# Side-chain replacements in a nanobody against a glutathione S-transferase family protein

Target, a glutathione S-transferase family protein from Pseudomonadota: MASETAGERAGPAADITLYFARYSRSFTPLWLLEELGVPYRLQRLSLKRGDQKTPRYRRVNPMGKVPALVDRDTVVTENPAICLYLADRYGYGVLAPEIADARRGPYLRWMVFSTAVFEPAIYLAEPPDPVAAAGRGWGDRATVIDTLEAVLRDGPWLLGEQFTAVDVMLGSLMSIALFNRRIPDPPAGFPAYDARLRARPAYQRAAAITWPLAPRGAGP

Starting nanobody, numbered sequentially along the chain: EVQLVESGGGLVQPGGSLRLSCAASGSFGIWIVMAWYRQAPGKGRELVAGISFQDFIEYADSVKGRFTISRDNAKNTLYLQMNSLRPEDTAVYYCAFVLMFGEADDGDEYWGQGTLVTVSS

This is the structural model for those sequences.
Amino acid sequence: MASETAGERAGPAADITLYFARYSRSFTPLWLLEELGVPYRLQRLSLKRGDQKTPRYRRVNPMGKVPALVDRDTVVTENPAICLYLADRYGYGVLAPEIADARRGPYLRWMVFSTAVFEPAIYLAEPPDPVAAAGRGWGDRATVIDTLEAVLRDGPWLLGEQFTAVDVMLGSLMSIALFNRRIPDPPAGFPAYDARLRARPAYQRAAAITWPLAPRGAGP
Amino acid sequence: EVQLVESGGGLVQPGGSLRLSCAASGSFGIWIVMAWYRQAPGKGRELVAGISFQDFIEYADSVKGRFTISRDNAKNTLYLQMNSLRPEDTAVYYCAFVLMFGEADDGDEYWGQGTLVTVSS
């Protein structure tokens, strides 16, 4: 009999610490860890105290930023890299297409697109003229929006029927962009996609940890 | 500097209603959590209701079904509709906003000065 027990299918032994801060981009890898269901520890940094600026922390992440992931002896920083690392190591074939899968190329494309194309396009000012625009590698805002609208039209996820870590990465950015109205009059597919993301129990658990509603300056 | 100004407090009889408003003014970024707290005489502050940018809402058990939190992001304004008010709801009500990507990457908390709600006959 083929065993389906979790203990007999145990993947690589996880020894994961996520260095994180509340109210930060640490949400993304935290949400992915919750989707994966692997054990992890949270090492909270106080950015107000400057914990991220200490020499001790900068040996973990020279940029002095959160998040940072440590898995045994492996340190991974930058959200797309953390997502790729975790999904390949702990969710291969489930939250990451296998290397030989025809969807692996699009998966990698959307992972890079998230922070190299989408994020700059919605937060940086448009260039004043076509010559200045040609010098930017991410194209123009309207083309970026149209490109995303087209892929999400065939939804429900970026790769179609399978939810993957790229939905965690781009979805985190989409949630913030819609809320702060960085995409005025968004295509109807964007709020619909965001609603599907926010309905996931793992999203909700990570959001409760990252954005607690309990008082921070008020004591009992 | 960011300032939060509560309004809408006052004296009301048991069973009555009030609507609190909290408007943010000044130079600020994008809010990610907005919440109402209250402090009754001799007690610590307690969360009454909170709302996140994802529209996840939390209510204290003591107000669930009677109070409704809402917001208008275009006006940077948070509301609390308080129905079926009881004497134990008497408190100073404060709003608190947490700024996304403030000076501390841990988020910056801003608090209003409070508005008094008195529920008595």
């Amino acid at each position: 009999m083929a065993s389906e027990t979790a203990g007999e299918r145990a993947g690589p032994a996880a020894d994961i610490t996520l260095y994180f801060a509340r109210y930060s981009r640490s949400f993304t890898p935290l949400w992915l860890l919750e989707e994966l269901g692997v054990p992890y520890r949270l090492q909270r940094l106080s950015l107000k105290r400057g914990d991220q600026k200490t020499p001790r922390y900068r040996r973990v992440n020279p940029m002095g930023k959160v998040p940072a992931l440590v898995d045994r002896d492996t340190v991974v920083t930058e959200n797309p890299a953390i997502c790729l690392y975790l999904a390949d190591r702990y969710g291969y074939g489930v939250l990451a297409p296998e290397i030989a899968d025809a969807r692996r190329g699009p998966y990698l494309r959307w992972m890079v697109f998230s922070t190299a194309v989408f994020e700059p396009a919605i937060y940086l000012a448009e260039p004043p003229d076509p010559v200045a625009a040609a010098g930017r590698g991410w194209g123009d805002r309207a083309t970026v929006i149209d490109t995303l609208e087209a892929v999400l039209r065939d939804g429900p996820w970026l790769l179609g029927e399978q939810f993957t870590a790229v939905d965690v990465m781009l979805g985190s950015l989409m949630s913030i962009a819609l809320f702060n109205r960085r995409i005025p009059d968004p295509p109807a597919g964007f709020p619909a996609y965001d609603a599907r993301l926010r309905a996931r129990p793992a999203y909700q658990r990570a959001a409760a940890i990252t954005w607690p509603l309990a008082p921070r300056g008020a004591g009992p | 500097e960011v300032q939060l100004v509560e309004s809408g407090g006052g004296l009301v009889q048991p069973g009555g209603s009030l609507r609190l408003s909290c408007a943010a003014s000044g130079s600020f970024g994008i809010w990610i959590v907005m919440a109402w707290y209250r402090q009754a005489p001799g007690k610590g502050r307690e969360l009454v209701a909170g709302i996140s940018f994802q529209d996840f809402i939390e209510y204290a058990d003591s107000v669930k079904g009677r109070f409704t939190i809402s917001r208008d992001n275009a006006k940077n304004t948070l509301y609390l509709q308080m129905n079926s008010l009881r004497p134990e709801d008497t408190a100073v009500y404060y709003c608190a906003f947490v700024l996304m990507f403030g000076e501390a990457d841990d988020g910056d908390e801003y608090w209003g000065q409070g508005t008094l709600v008195t529920v008595s006959s």

Every structure and outcome here is a computed view of the interface, and none is a laboratory measurement.

## Step 1: Q54K/D55N

The predicted verdict on Q54K/D55N is an equivalent binder. In CDR2, Gln54 rests against the target's Arg198, Tyr203 and Trp211, with a backbone hydrogen bond to Arg198, whereas Lys54 lies against Ala207 and Ala208. Neither Asp55 nor Asn55 engages the target much. The binder's Phe56 loses its packing, but new contacts with the target's Tyr123 and Phe179 may compensate. The starting design remains the incumbent, the design against which each step is judged.

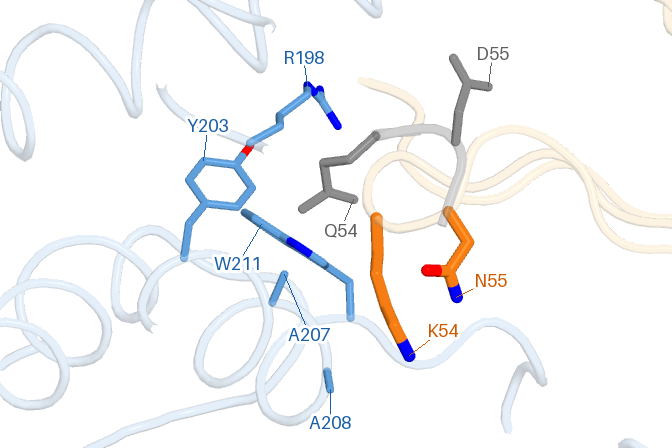
Q54K/D55N with target Arg198, Tyr203, Ala207, Ala208 and Trp211; old side chains are gray, new ones orange and target residues blue. These views use one predicted model apiece and draw its polar contacts as dashes; the description keeps to bonds found in a majority of the models.

## Step 2: F101L

F101L likely makes binding neither tighter nor looser. Phe101, in CDR3, lies against the target's Arg25, while the smaller leucine finds no lasting partner. The binder's Met100 takes up contact with Arg25, which may explain why the ring is dispensable. The incumbent stays.

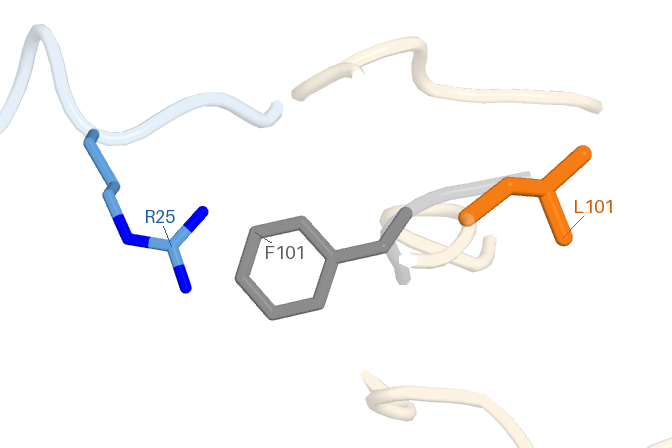
F101L with target Arg25.

## Step 3: D106E

Against the incumbent, D106E is predicted to leave binding unchanged. Asp106, in CDR3, touches the target's Leu47 and forms a salt bridge with Arg216. Glutamate carries the same charge one carbon farther out and leans on the target's Lys48 instead. The original ion pair appears to be optional, and the replacement is not kept.

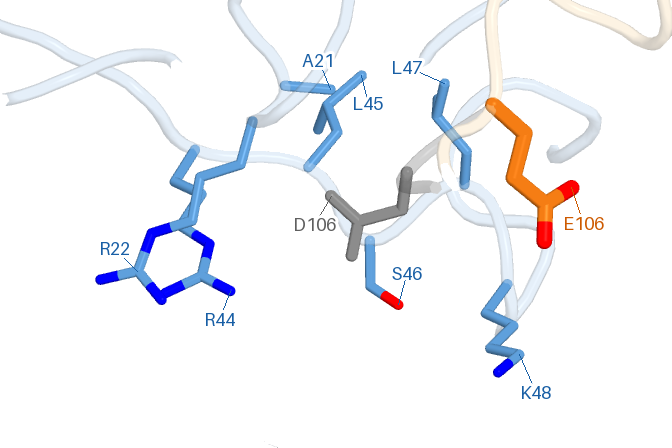
D106E with target Arg22, Ser46, Leu47 and Lys48.

## Step 4: E109D

Once E109D is in the sequence, computed affinity is about the same. Glu109, in CDR3, pairs with the charge of the target's Arg216 and hydrogen bonds to the backbone of Arg216 and Gly217. The shorter aspartate only grazes Arg216. Polar bonds to a terminal tail may be worth little because water competes for them. Glu109 stays.

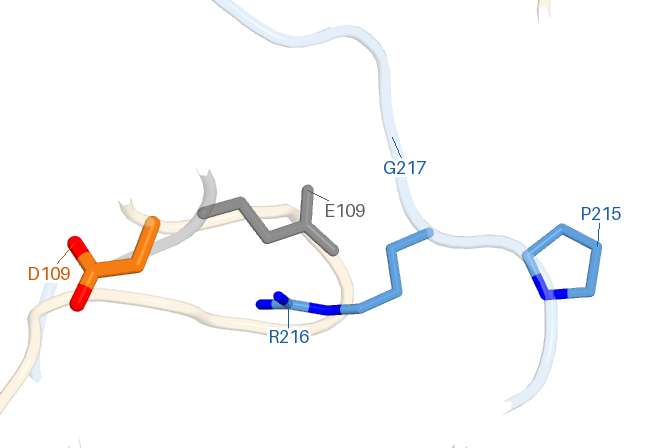
E109D with target Pro215, Arg216 and Gly217.

## Step 5: S52L

The S52L mutant should bind much as the incumbent does. Ser52, in CDR2, just reaches the target's Leu213, while leucine makes nonpolar contact with both Leu213 and Trp211. Nearby, however, the binder's Gln54 leaves Trp211, Phe56 leaves Ala207, and Arg71 approaches the like charge of the target's Arg181. Gains and losses plausibly cancel, and serine is retained.

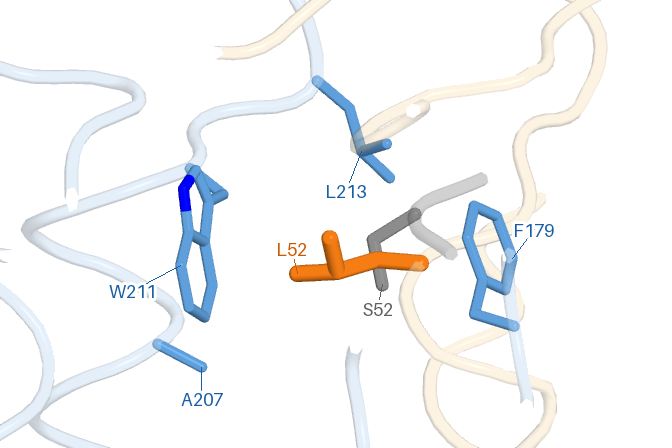
S52L with target Phe179, Ala207, Trp211 and Leu213.

## Step 6: V98T

For V98T, the prediction is an equivalent binder. Threonine has nearly the shape of valine, with a hydroxyl in place of a methyl, and at this CDR3 position both sit against the target's Tyr23. The contact seems to tolerate some polarity without rewarding it. Val98 stays.

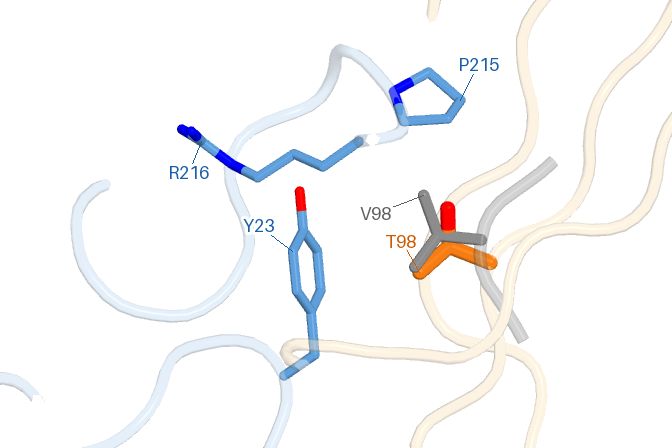
V98T with target Tyr23, Pro215 and Arg216.

## Step 7: F101M/D106S

F101M/D106S likely leaves the binder about as tight as the incumbent. Met101 keeps only a trace of phenylalanine's contact with the target's Arg25. Ser106 gives up the salt bridge to Arg216 and merely brushes the target's Leu47 and Lys48. Although new contacts elsewhere may offset these losses, the result again suggests that neither CDR3 side chain is essential. Neither replacement is kept.

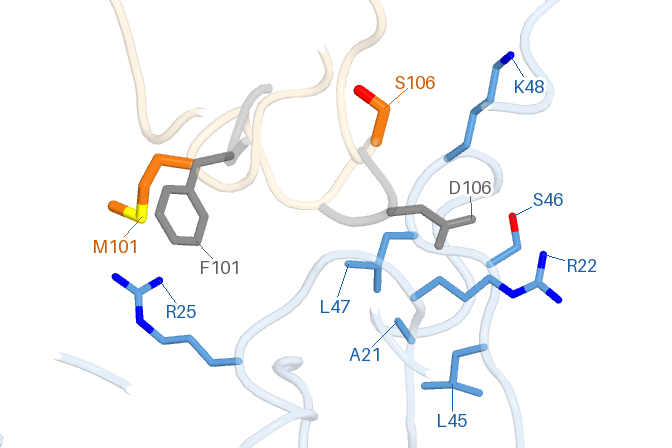
F101M/D106S with target Arg25, Ser46, Leu47 and Lys48.

## Step 8: E58W

Against the incumbent, E58W is predicted to give a poorer binder. Glu58, in CDR2, has only marginal contact with the target's Leu213. With tryptophan, the complex cannot be modelled reliably, so there are no new contacts to interpret. A broad, rigid ring may fit badly here, but that is conjecture. The replacement is dropped.

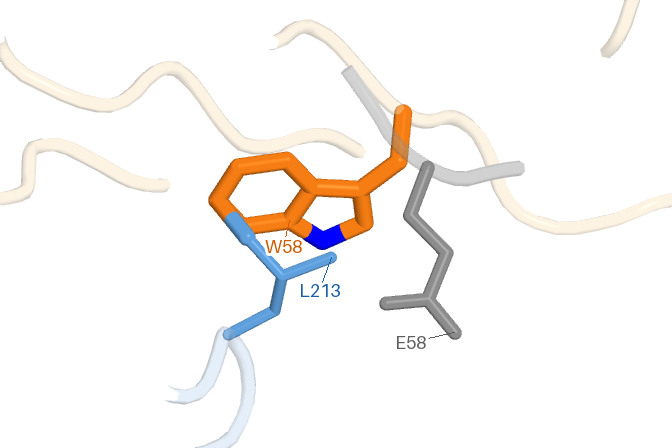
E58W with target Leu213.

## Step 9: I32L/F53W

With I32L/F53W in the sequence, predicted affinity is higher. Leu32, in CDR1, meets the target's Tyr23 and Trp211, as isoleucine does. Trp53, in CDR2, inherits phenylalanine's place among the target's Ser175, Ile176, Phe179 and Trp211. The framework residues Arg71 and Asn73 lose contact with Phe179, and Gln54 with Tyr203.

Since the replaced residues keep their partners, the gain may come from a closer fit. The larger indole could cover more of this mostly nonpolar site, and leucine's different branching could suit the target's rings, but the credit cannot be divided. The double mutant becomes the incumbent.

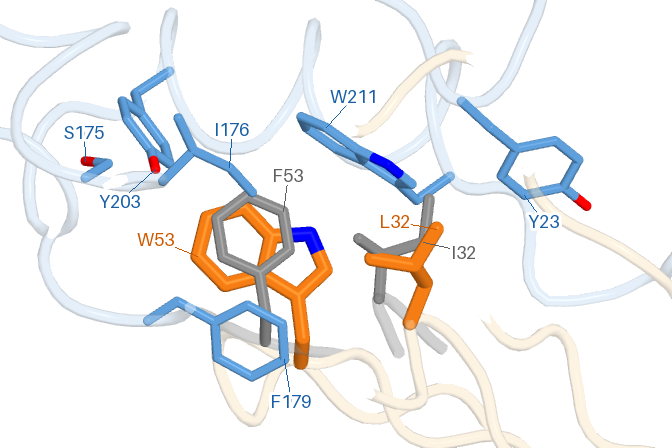
I32L/F53W with target Tyr23, Ser175, Ile176, Phe179 and Trp211.

## Step 10: I57T

The I57T mutant should bind about as well as the incumbent. Both side chains sit at the fringe of CDR2's contact with the target's Leu213, and nothing else shifts. Such a peripheral position probably has little to gain or lose from polarity. Ile57 stays.

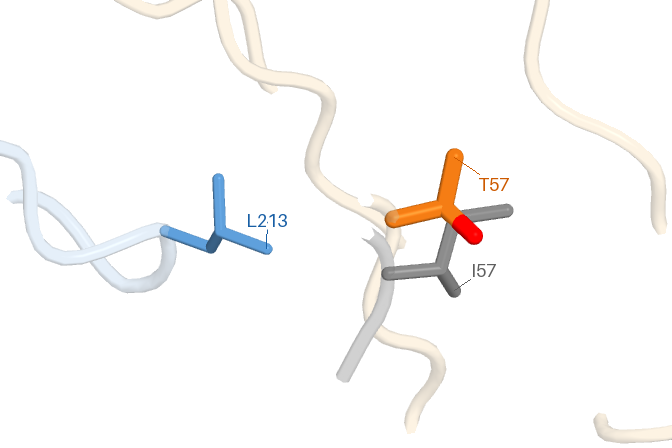
I57T with target Leu213.

## Step 11: E58K

The computed verdict on E58K is an improved binder. Where glutamate hardly reaches the target's Leu213, lysine lies against it, and the binder's Asp106 gains a hydrogen bond to the backbone of the target's Leu47. Lysine forms no salt bridge. Its long, flexible hydrocarbon stem may offer a fit that neither the shorter glutamate nor the bulky tryptophan of step 8 achieves. E58K joins I32L/F53W in the incumbent.

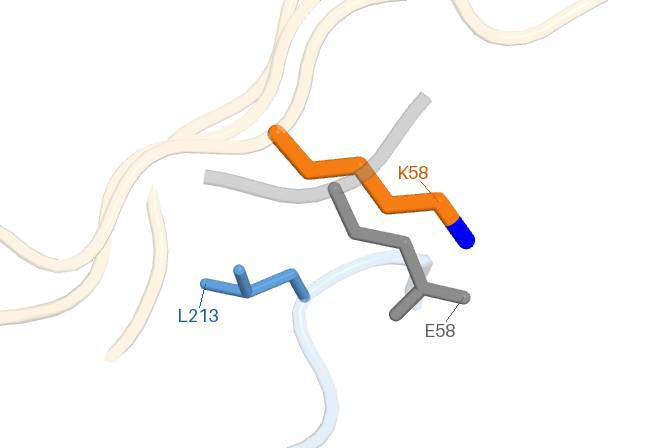
E58K with target Leu213.

## Step 12: D106Y

D106Y is likely to neither tighten nor loosen binding. In the present incumbent, Asp106 hydrogen bonds to the target's Ser46 and to the backbone of Leu47 and Lys48. Tyrosine forfeits these bonds but still rests on Leu47 and Lys48. With glutamate and serine also tolerated earlier, this position appears to have little chemical preference. Asp106 stays.

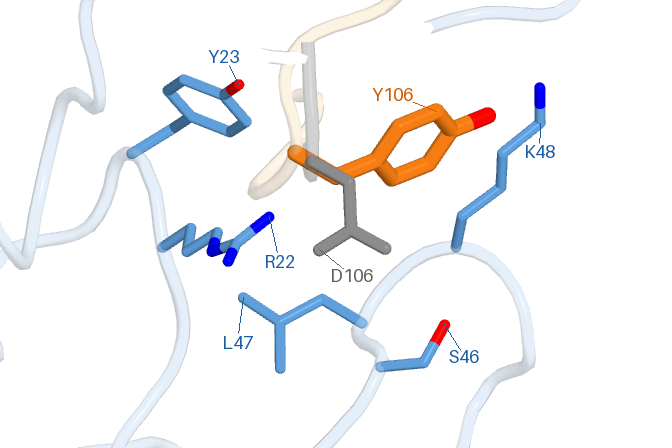
D106Y with target Ser46, Leu47 and Lys48.

## Step 13: F56L

Relative to the incumbent, F56L is predicted to give a much poorer binder. The ring of Phe56, in CDR2, spans Tyr203, Gln204 and Ala207 on a target helix. Leucine reaches only Ala207, and the binder's Gln54 stops packing against Arg198.

Hydrophobicity alone seems insufficient, perhaps because a flat ring covers the helix better and supports its neighbours. Lost contacts cannot be the whole explanation, since Phe56 sheds them in step 1 without a net penalty. Phenylalanine is retained.

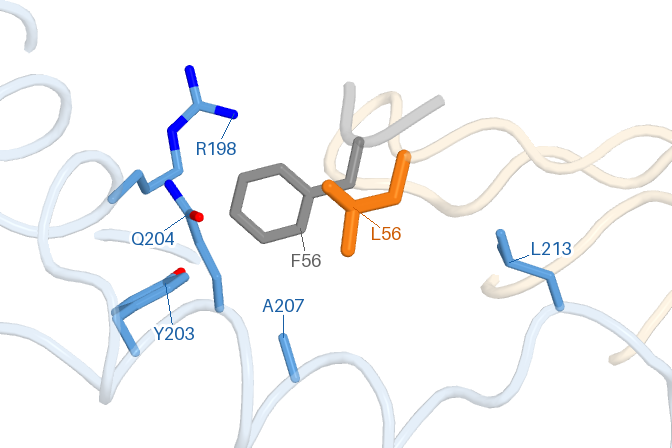
F56L with target Arg198, Tyr203, Gln204 and Ala207.

## Step 14: W53L

Once W53L is introduced, expected affinity is far lower. Leucine touches the same target residues as tryptophan: Ser175, Ile176, Phe179 and Trp211. Around it, some contacts form, but the binder's Ile30 leaves Phe179, Val33 leaves Trp211 and Gln54 loses its packing on Arg198.

Touching a site is not the same as filling it. Both phenylalanine and tryptophan offer a broad face to the target's aromatic residues, which leucine probably cannot match. Trp53 stays.

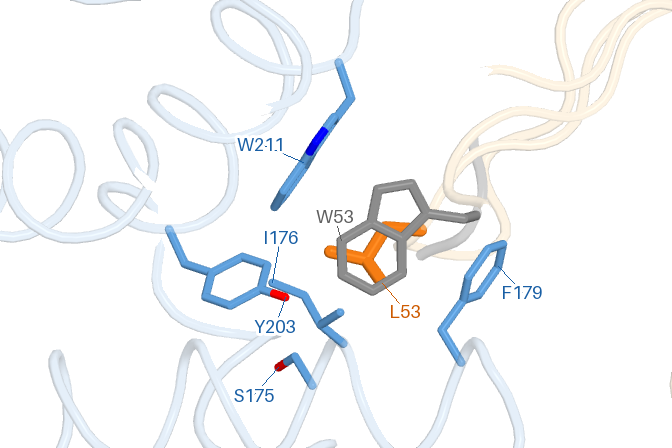
W53L with target Ser175, Ile176, Phe179 and Trp211.

## Step 15: D55E/F56V

The D55E/F56V mutant should bind far less avidly than the incumbent. Beforehand, Asp55 has no stable partner, while Phe56 covers the target's Tyr203, Gln204 and Ala207. The mutant yields no trustworthy model of the complex. Loss of the ring is the likelier cause, given the result with leucine, although Glu55 is not tested alone. Both replacements are discarded.

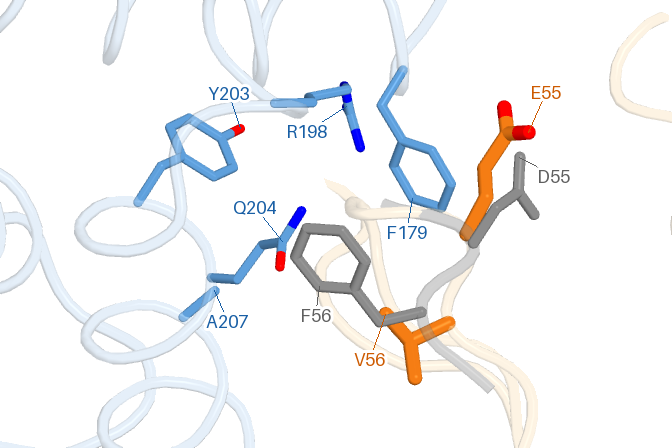
D55E/F56V with target Arg198, Tyr203, Gln204 and Ala207.

## Step 16: G50S

For G50S, the predicted verdict is an impaired binder. Gly50, in CDR2, scarcely meets the target's Leu213. Serine presses against that residue and hydrogen bonds to its backbone, and the binder's Asp108 gains contact with Lys48. These additions do not explain the decline. Possibly even a small side chain crowds the target's tail or strains the binder. Gly50 stays.

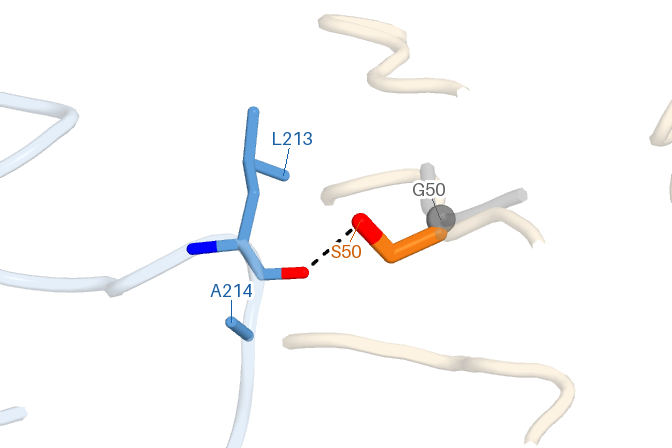
G50S with target Leu213 and Ala214.

## Step 17: M100R

M100R likely makes the binder tighter than the incumbent. In CDR3, Met100 now lies against the target's Tyr23, whereas arginine only skims Ile176 and Asn180. The binder's Asp106 also loses its hydrogen bond to the backbone of the target's Leu47. The contacts do not account for the gain, which might reflect a change in the loop's shape or solvation. M100R is carried forward.

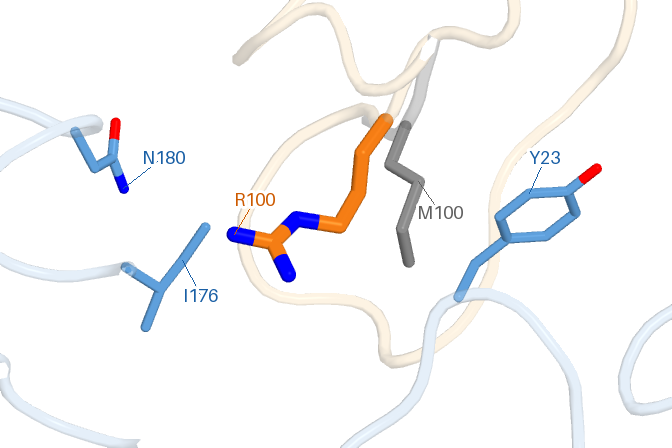
M100R with target Tyr23, Ile176 and Asn180.

## The resulting design

The best design overall carries I32L/F53W/E58K/M100R. It is predicted to bind far better than the starting nanobody, and its interface is modelled with confidence.

Final sequence: EVQLVESGGGLVQPGGSLRLSCAASGSFGIWLVMAWYRQAPGKGRELVAGISWQDFIKYADSVKGRFTISRDNAKNTLYLQMNSLRPEDTAVYYCAFVLRFGEADDGDEYWGQGTLVTVSS

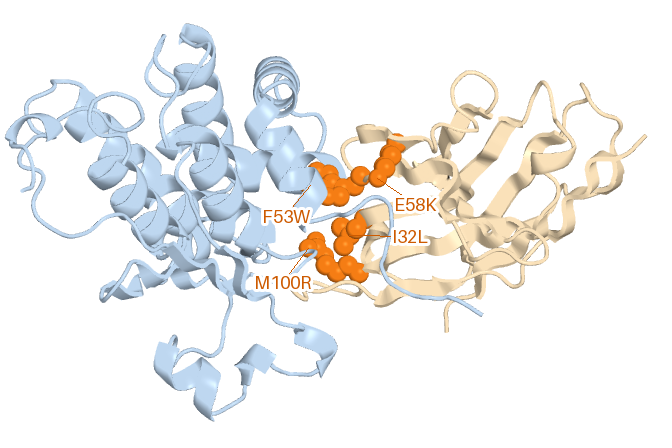
The final complex, with the target in pale blue, the binder in pale orange and the side chains that differ from the start as orange spheres.

## What the target asks of a binder

The predictions favor aromatic side chains at two CDR2 positions. Trp53 occupies the site formed by the target's Ser175, Ile176, Phe179 and Trp211, and Phe56 lies against Arg198, Tyr203, Gln204 and Ala207. Leucine at either position brings a large predicted loss. In CDR1, nonpolar Leu32 meets the target's Tyr23 and Trp211, though its benefit is seen only together with Trp53.

Beside the target's Leu213, the models prefer a long, slender lysine at binder position 58 and glycine at position 50. The binder's Val33, Tyr37 and Leu47 also line the stretch from Leu213 to Pro215, but their importance is untested.

CDR3 appears more permissive. Arginine is favored over methionine at position 100 for reasons that remain unclear, while positions 98, 101, 106 and 109 tolerate the replacements tried. In the final model, the binder's Glu103, Asp105 and Asp108 form salt bridges with the target's Arg182, Arg25 and Lys48, respectively, although no step isolates their worth.

The predictions argue against trading the rings at 53 and 56 for smaller aliphatic side chains, placing tryptophan at 58, or adding serine at 50. An extra contact or hydrogen bond is not in itself a sign of a better design.